Minibinder variants against the acetylase RimI

The binder covers an exposed strand of RimI, the ribosomal protein S18 acetylase from Halobacteria, along with a leucine-bearing loop, an aromatic patch and flanking charged residues. It has 70 residues, with two helices and two strands, and its second strand pairs with the target's strand.

Target sequence: MRSLSSERLVADGGSWSPPSDQPAGIAIRRADADDVVDVIRVLEGALLEIDAAVLRSRVGDGRVLLAETDPATEGERTRTVVGALSLESRDDDGSHVAADDRLHIDAVAVTRHRREVGIGSALVRAAIDAAAAREVDHLTAAFEGDLREFYADLGFRIEPIEGTDRLRGIVDVGALDRRS

Starting binder: PTLKERLRERFERYLERWKARRPDWDSPRNAALIARKRRSFEERINGDGPLSQLKMFDEDGREYWAYIIQ

Predicted complex (target, then binder):
Amino acid sequence: MRSLSSERLVADGGSWSPPSDQPAGIAIRRADADDVVDVIRVLEGALLEIDAAVLRSRVGDGRVLLAETDPATEGERTRTVVGALSLESRDDDGSHVAADDRLHIDAVAVTRHRREVGIGSALVRAAIDAAAAREVDHLTAAFEGDLREFYADLGFRIEPIEGTDRLRGIVDVGALDRRS
Amino acid sequence: PTLKERLRERFERYLERWKARRPDWDSPRNAALIARKRRSFEERINGDGPLSQLKMFDEDGREYWAYIIQ
């Protein structure tokens, strides 16, 4: 039973800790190598694809977050991974912003057997904090139009991606309290 | 491609991966499960609700909700 033995995961993104505003019975944390299979299962269950070797590399770099059930609250014997978020350094999408000034949400998925509200939001808020801890200026996402309100409610500025029916969201993380 | 076309492509790739993990994917039980997965997916994608939320079925036929937040 993994109780509270995990230290803050400080790979290469500075010091980071889980946000304090989490859904009841859910804990958000950085994934480690033992989580790779469960993260892949969550992403595939939401019809998202990721190469296992790519994911393992991102986990080693501190760029994968997960949401898991808290056994003490959920009445379960073990923690279950029910959500995942993967970050990338926007090197290969043709953006005009330098990759070292930005992180991009490459994948976000939540899978649960019961209806659930707030896990996706909690993962994205944790990604905002993780981006700020890495001292990049922006966190970006690209998504379908039915997610406009989801990302706008999280503080993303939204614009169309020319030539597609998709949207881009951008949030400034360099202006968070750590600068002032 | 349109969002529905992309989701159909993702669904077919999901099914191929699911079958690849199961030598008995064409057994009567698994064939029925695949049919339920496909029916639920098609009903969702042809309905009026948001396409970012899907009802899926695990290996035991248990219902779960998946959110595509990308």

All structures and binding outcomes here are computer predictions, not measurements. Each mutation is made in the working design, the best so far, and compared with it. Mutated positions always belong to the binder.

Q: Loop residue S52 hydrogen-bonds through its backbone to target D146 and rests against target L147. What does S52N do?

A: Predicted affinity is much higher, and S52N enters the working design. N52 only grazes those residues, but binder W65, Y67 and Q70 gain contacts with target R114, E116 and V108, respectively. The benefit may be indirect, through better seating of the second strand.

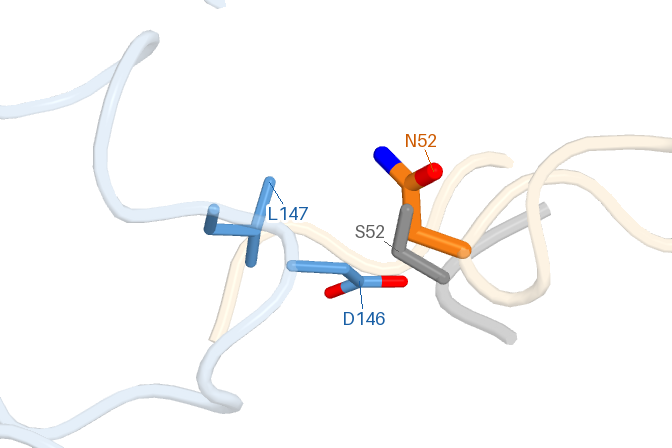
S52N beside target D146 and L147, with the old side chain gray, the new one orange and target residues blue. In every panel, a dashed line is a polar contact in that particular model; the text goes by what most predictions agree on, which may be fewer bonds.

Q: R17, on the first helix, lies against target E49 and forms a salt bridge with it. How does R17V fare?

A: This design is expected to be a much weaker binder, and it cannot be placed reliably on the target. A short, uncharged valine presumably cannot replace the charge pairing.

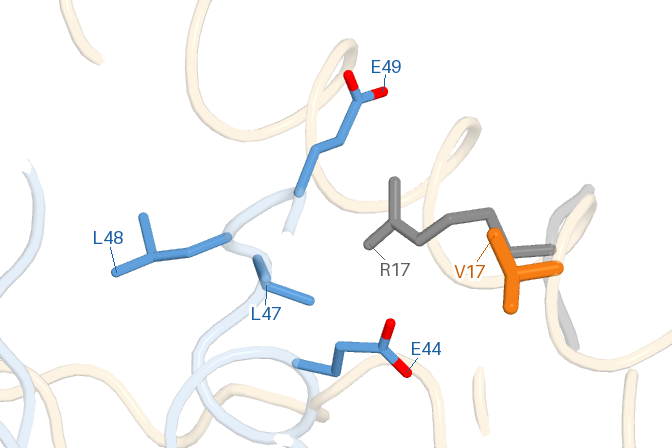
R17V, laid onto the earlier design's pose, near target E44 and E49.

Q: Y64, on the second strand, touches target G45, T111 and H113 and hydrogen-bonds to the G45 backbone. What follows from Y64L?

A: The mutation is expected to reduce affinity greatly. No dependable bound arrangement emerges, perhaps because leucine has neither a flat ring nor a side-chain hydrogen-bond donor.

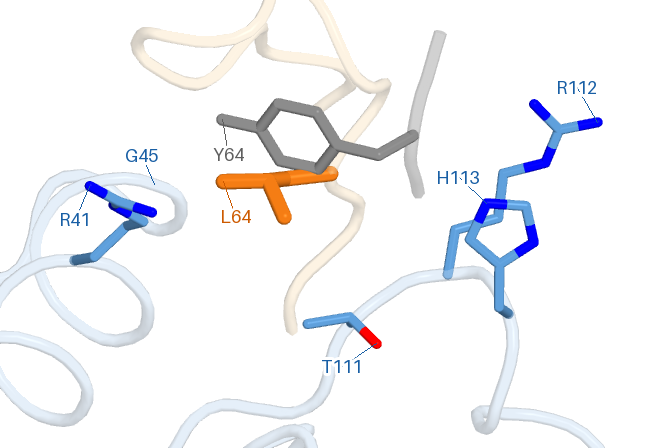
Y64L with target G45, T111 and H113.

Q: I69, just past the second strand, makes backbone hydrogen bonds with target V108 and Y151 and nestles among target V108, G120, F150 and Y151. What about I69L?

A: Predicted affinity is higher, so I69L is carried forward. L69 keeps these contacts except the packing against target Y151. The contacts do not explain the gain, though branching farther from the backbone may suit this hydrophobic pocket.

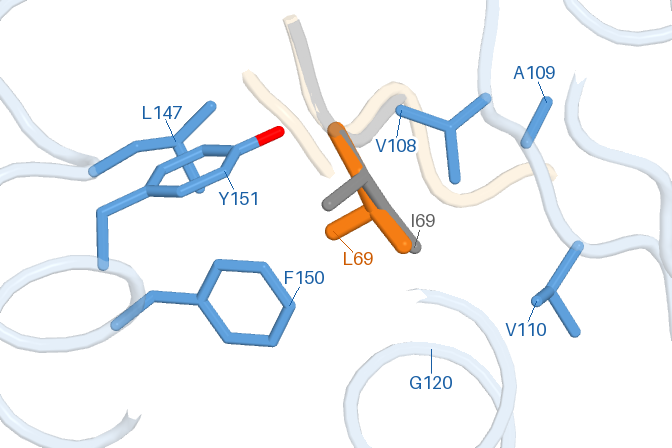
I69L among target V108, G120, F150 and Y151.

Q: N52 lightly brushes target D146 and L147. What happens with N52I?

A: It is predicted to be very harmful, leaving the binder's placement uncertain. The loop may need a shape that small polar residues allow and a branched hydrophobic one does not.

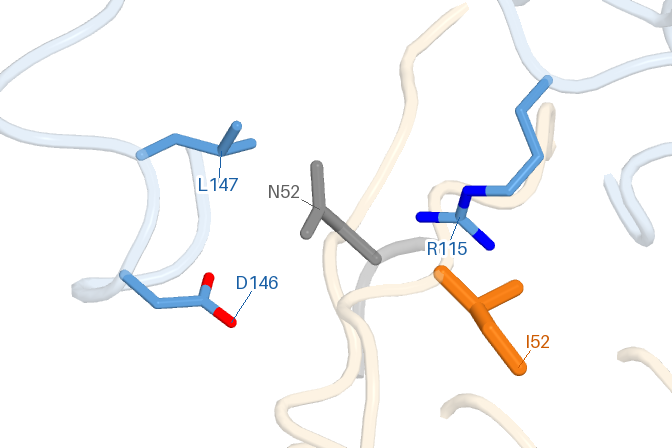
N52I, laid onto the earlier design's pose, near target D146 and L147.

Q: Y64 still bonds to target G45 and lies against target G45, T111 and H113. How does Y64H compare?

A: A weaker binder is expected. H64 retains the hydrogen bond and touches target T111 and H113, but stops packing against G45. The smaller ring probably covers this surface less completely.

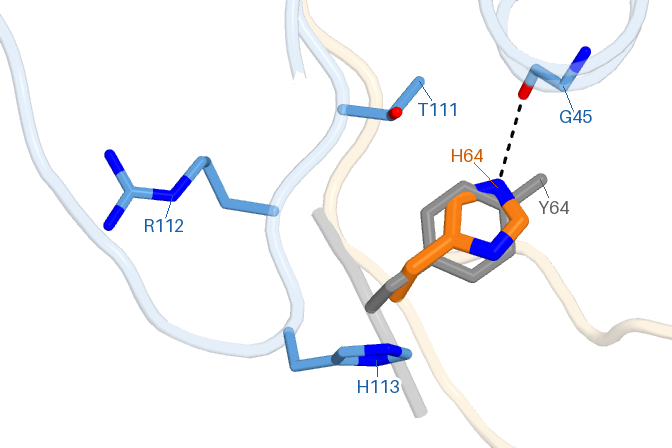
Y64H with target G45, T111 and H113.

Q: W65, on the second strand, pairs its backbone with target R112 and leans on target R114 and R115. What is the effect of W65E?

A: Predicted affinity is lower. The backbone pairing survives, but the arginine packing goes, as does a hydrogen bond from binder Q53 to target R115. A broad ring seems to suit these arginines better than an opposite charge does.

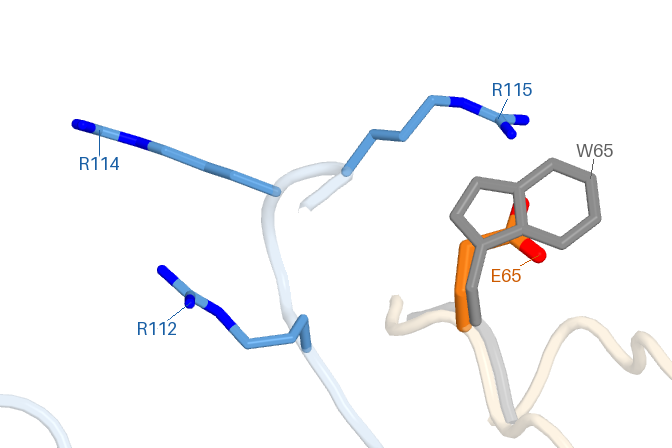
W65E beside target R112, R114 and R115.

Q: L69 sits against target V108, G120 and F150, with backbone bonds to target V108 and Y151. What does L69V do?

A: It is expected to reduce affinity sharply. V69 stays paired with target V108 and touches target L147 and Y151, but loses G120, F150 and the Y151 hydrogen bond. Valine is probably too short to fill the pocket.

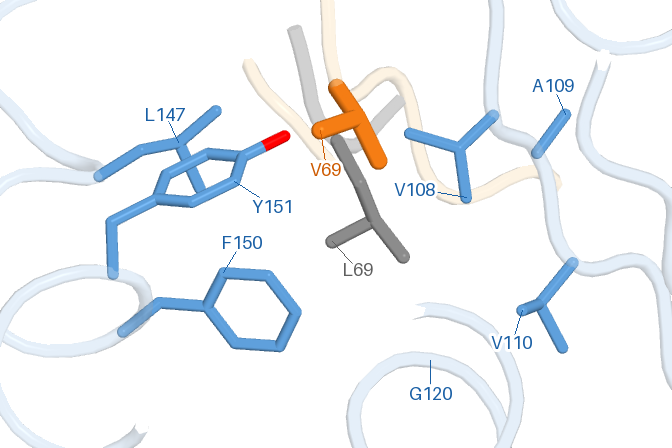
L69V among target V108, L147, F150 and Y151.

Q: M56, on the first strand, rests on target L47. How does M56H fare?

A: Predicted affinity is much lower. H56 leaves target L47 to touch target G45 and bond to its backbone, while binder Y64 loses its own bond there. The ring may compete with that tyrosine.

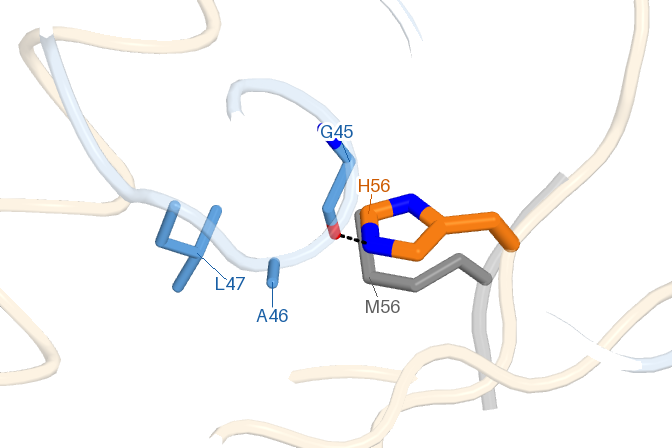
M56H near target G45, A46 and L47.

Q: I68, on the second strand, contacts target A46. What comes of I68M?

A: The mutation is predicted to be harmful. M68 meets target L48 instead, suggesting that the longer, flexible chain fits less snugly beside the paired strands.

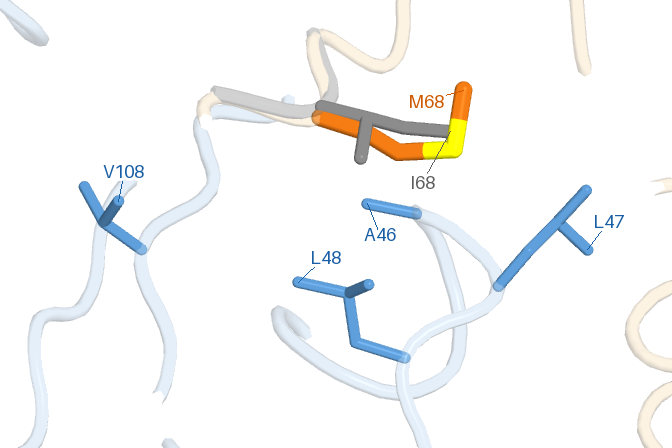
I68M with target A46, L47 and L48.

Q: Returning to M56 and its contact with target L47, what does M56N do?

A: Predicted affinity is about the same, and the working design keeps methionine. N56 bonds to the target G45 backbone without displacing binder Y64. Binder F41 now touches target L47, possibly offsetting the lost methionine contact.

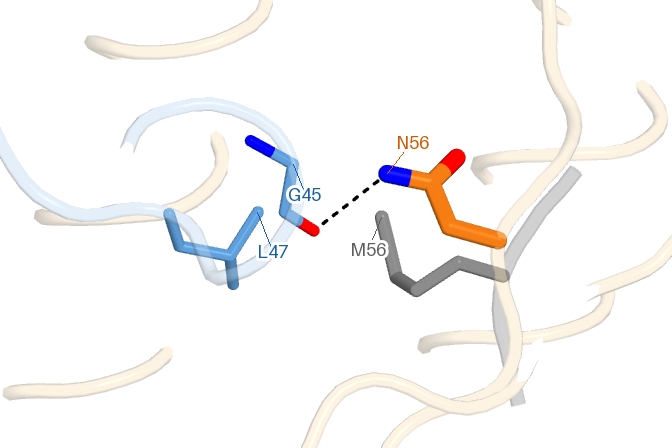
M56N near target G45 and L47.

Q: L3, early in the first helix, lies against target E144. What happens with L3Q?

A: It is expected to enhance affinity, and it joins the working design. Q3 keeps that contact and adds a hydrogen bond to target D146, while binder R10 no longer sits near the like-charged target R166. A polar amide plausibly suits this acidic loop better than leucine.

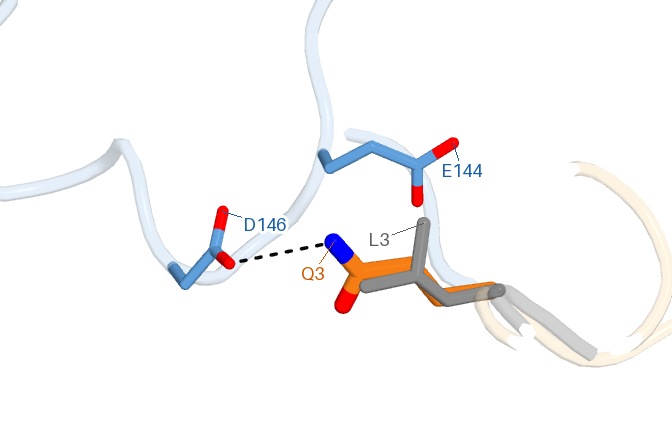
L3Q beside target E144 and D146.

Q: R21, on the first helix, now makes only a glancing contact with target E44. What about R21Y?

A: The mutation is predicted to be harmless but brings no clear gain, so it is not kept. Y21 has no lasting contact with the target, suggesting that this position contributes little.

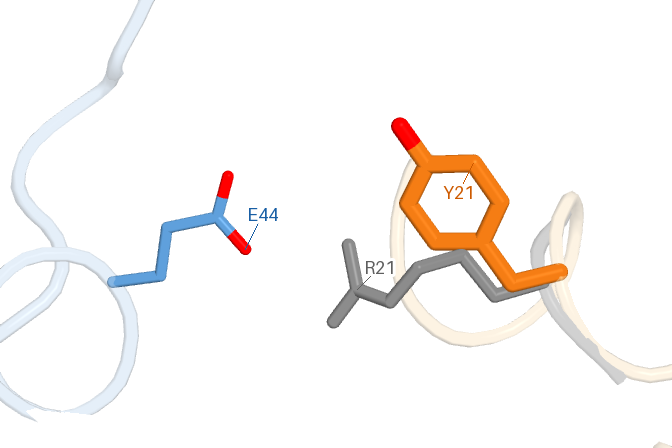
R21Y with target E44.

Q: D58, on the first strand, just skims target H113. What follows from D58E?

A: A far weaker binder is expected. E58 finds no steady partner and the binder shifts, losing its R17 salt bridge to target E49 and its Y64 contacts with target G45. The contacts do not explain why one extra carbon moves it.

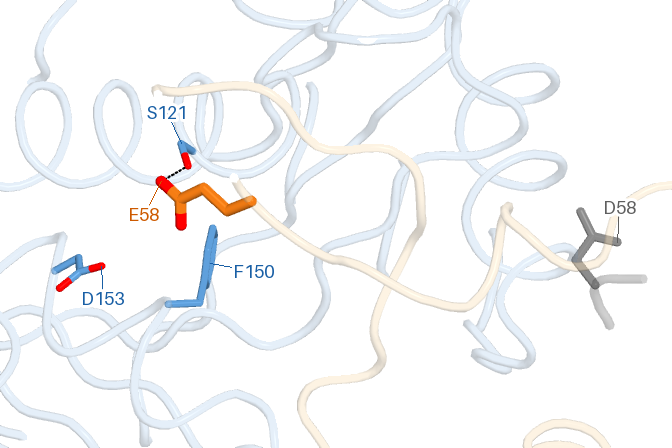
D58E, with the old binder laid onto the new pose, and target S121, F150 and D153.

Q: R17 now forms salt bridges with target E44 and E49 and lies along the latter. How does R17K compare?

A: Predicted affinity is essentially unchanged, and arginine stays. K17 keeps the packing and salt bridge with target E49 alone. Taken with the valine result, this suggests that a long, positive side chain reaching that glutamate is enough.

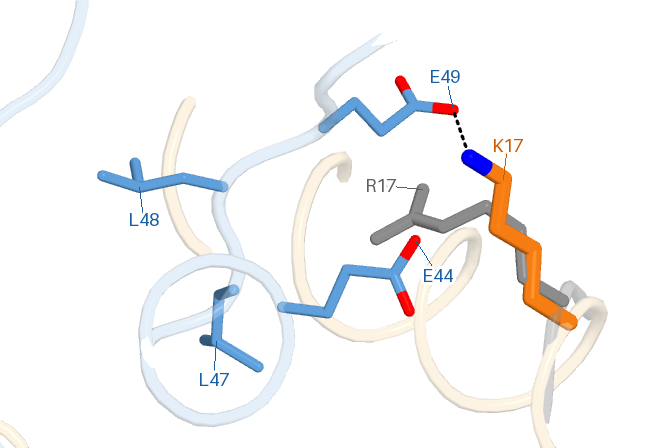
R17K near target E44 and E49.

Q: M56 still meets target L47. What is the effect of M56I?

A: It is predicted to be strongly harmful. I56 touches target T111 instead. Since asparagine gives up the same leucine contact at no apparent cost, isoleucine's branching next to the backbone may be the problem.

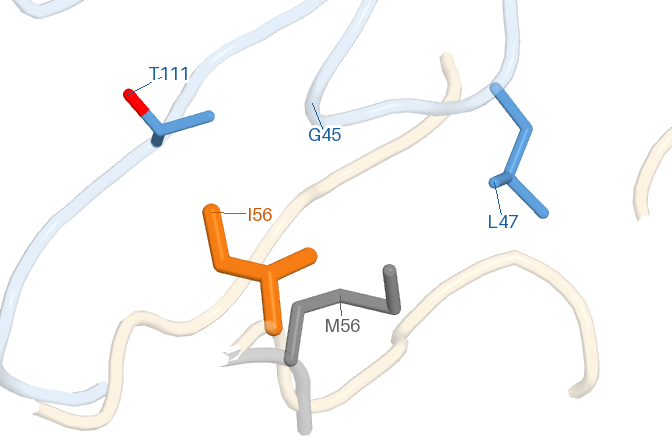
M56I with target G45, L47 and T111.

Q: I68 remains against target A46. What does I68V do?

A: Predicted affinity is lower. V68 still reaches target A46 but probably fills the space less well. Binder R10 also returns near target R166, which may add repulsion.

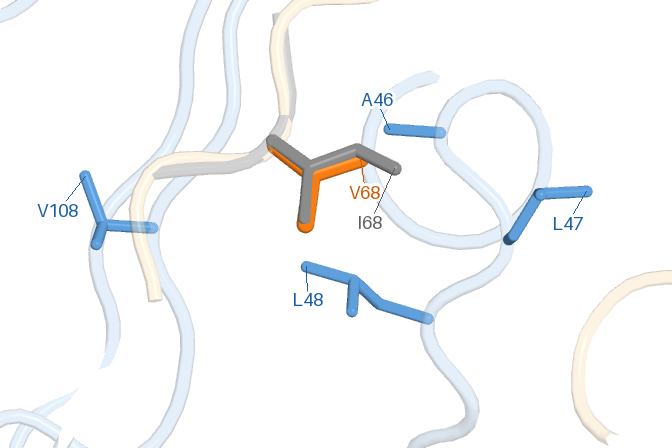
I68V with target A46, L48 and V108.

Q: With M56 resting on target L47, how does M56Y fare?

A: This design is expected to be a much weaker binder. Y56 keeps the leucine contact, but binder Y64 loses its hydrogen bond and packing with target G45. As with histidine, a ring here appears to crowd that tyrosine.

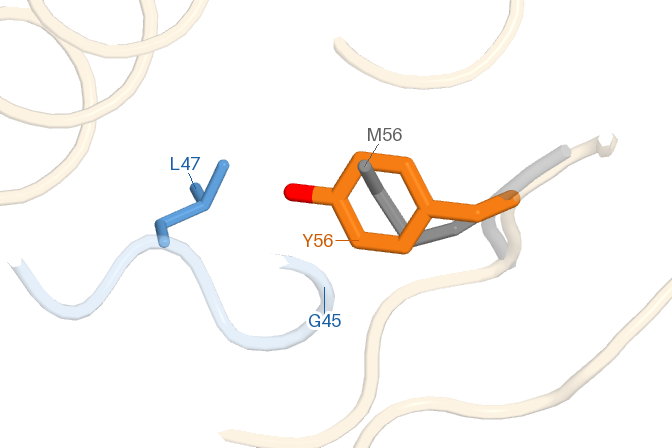
M56Y near target G45 and L47.

The best design overall is L3Q/S52N/I69L. Its predicted affinity is much higher than that of the start, and its interface is modelled with confidence.

Final binder: PTQKERLRERFERYLERWKARRPDWDSPRNAALIARKRRSFEERINGDGPLNQLKMFDEDGREYWAYILQ

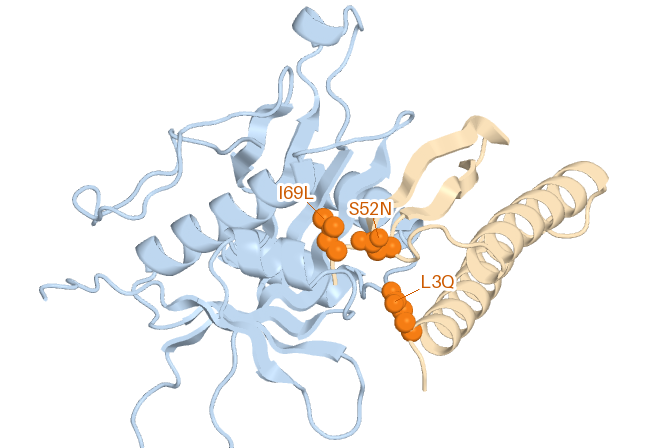
The final complex, with the target pale blue, the binder pale orange and the L3Q/S52N/I69L side chains as orange spheres.

The predictions favor a binder whose residues 65, 67 and 69 pair their backbones with target R112, V110 and V108. Along this stretch they prefer tyrosine at 64 for target G45, tryptophan at 65 for target R114 and R115, isoleucine at 68 for target A46, and leucine at 69 for the pocket at target F150. Elsewhere on the binder they favor glutamine at 3 near target D146, arginine or lysine at 17 for target E49, asparagine at 52, and methionine or asparagine at 56.

They disfavor smaller side chains at binder positions 64, 65, 68 and 69, methionine at 68, valine at 17, isoleucine at 52, rings or isoleucine at 56, and glutamate at 58. Positions 52 and 58 show that even a residue with little target contact can strongly influence predicted affinity.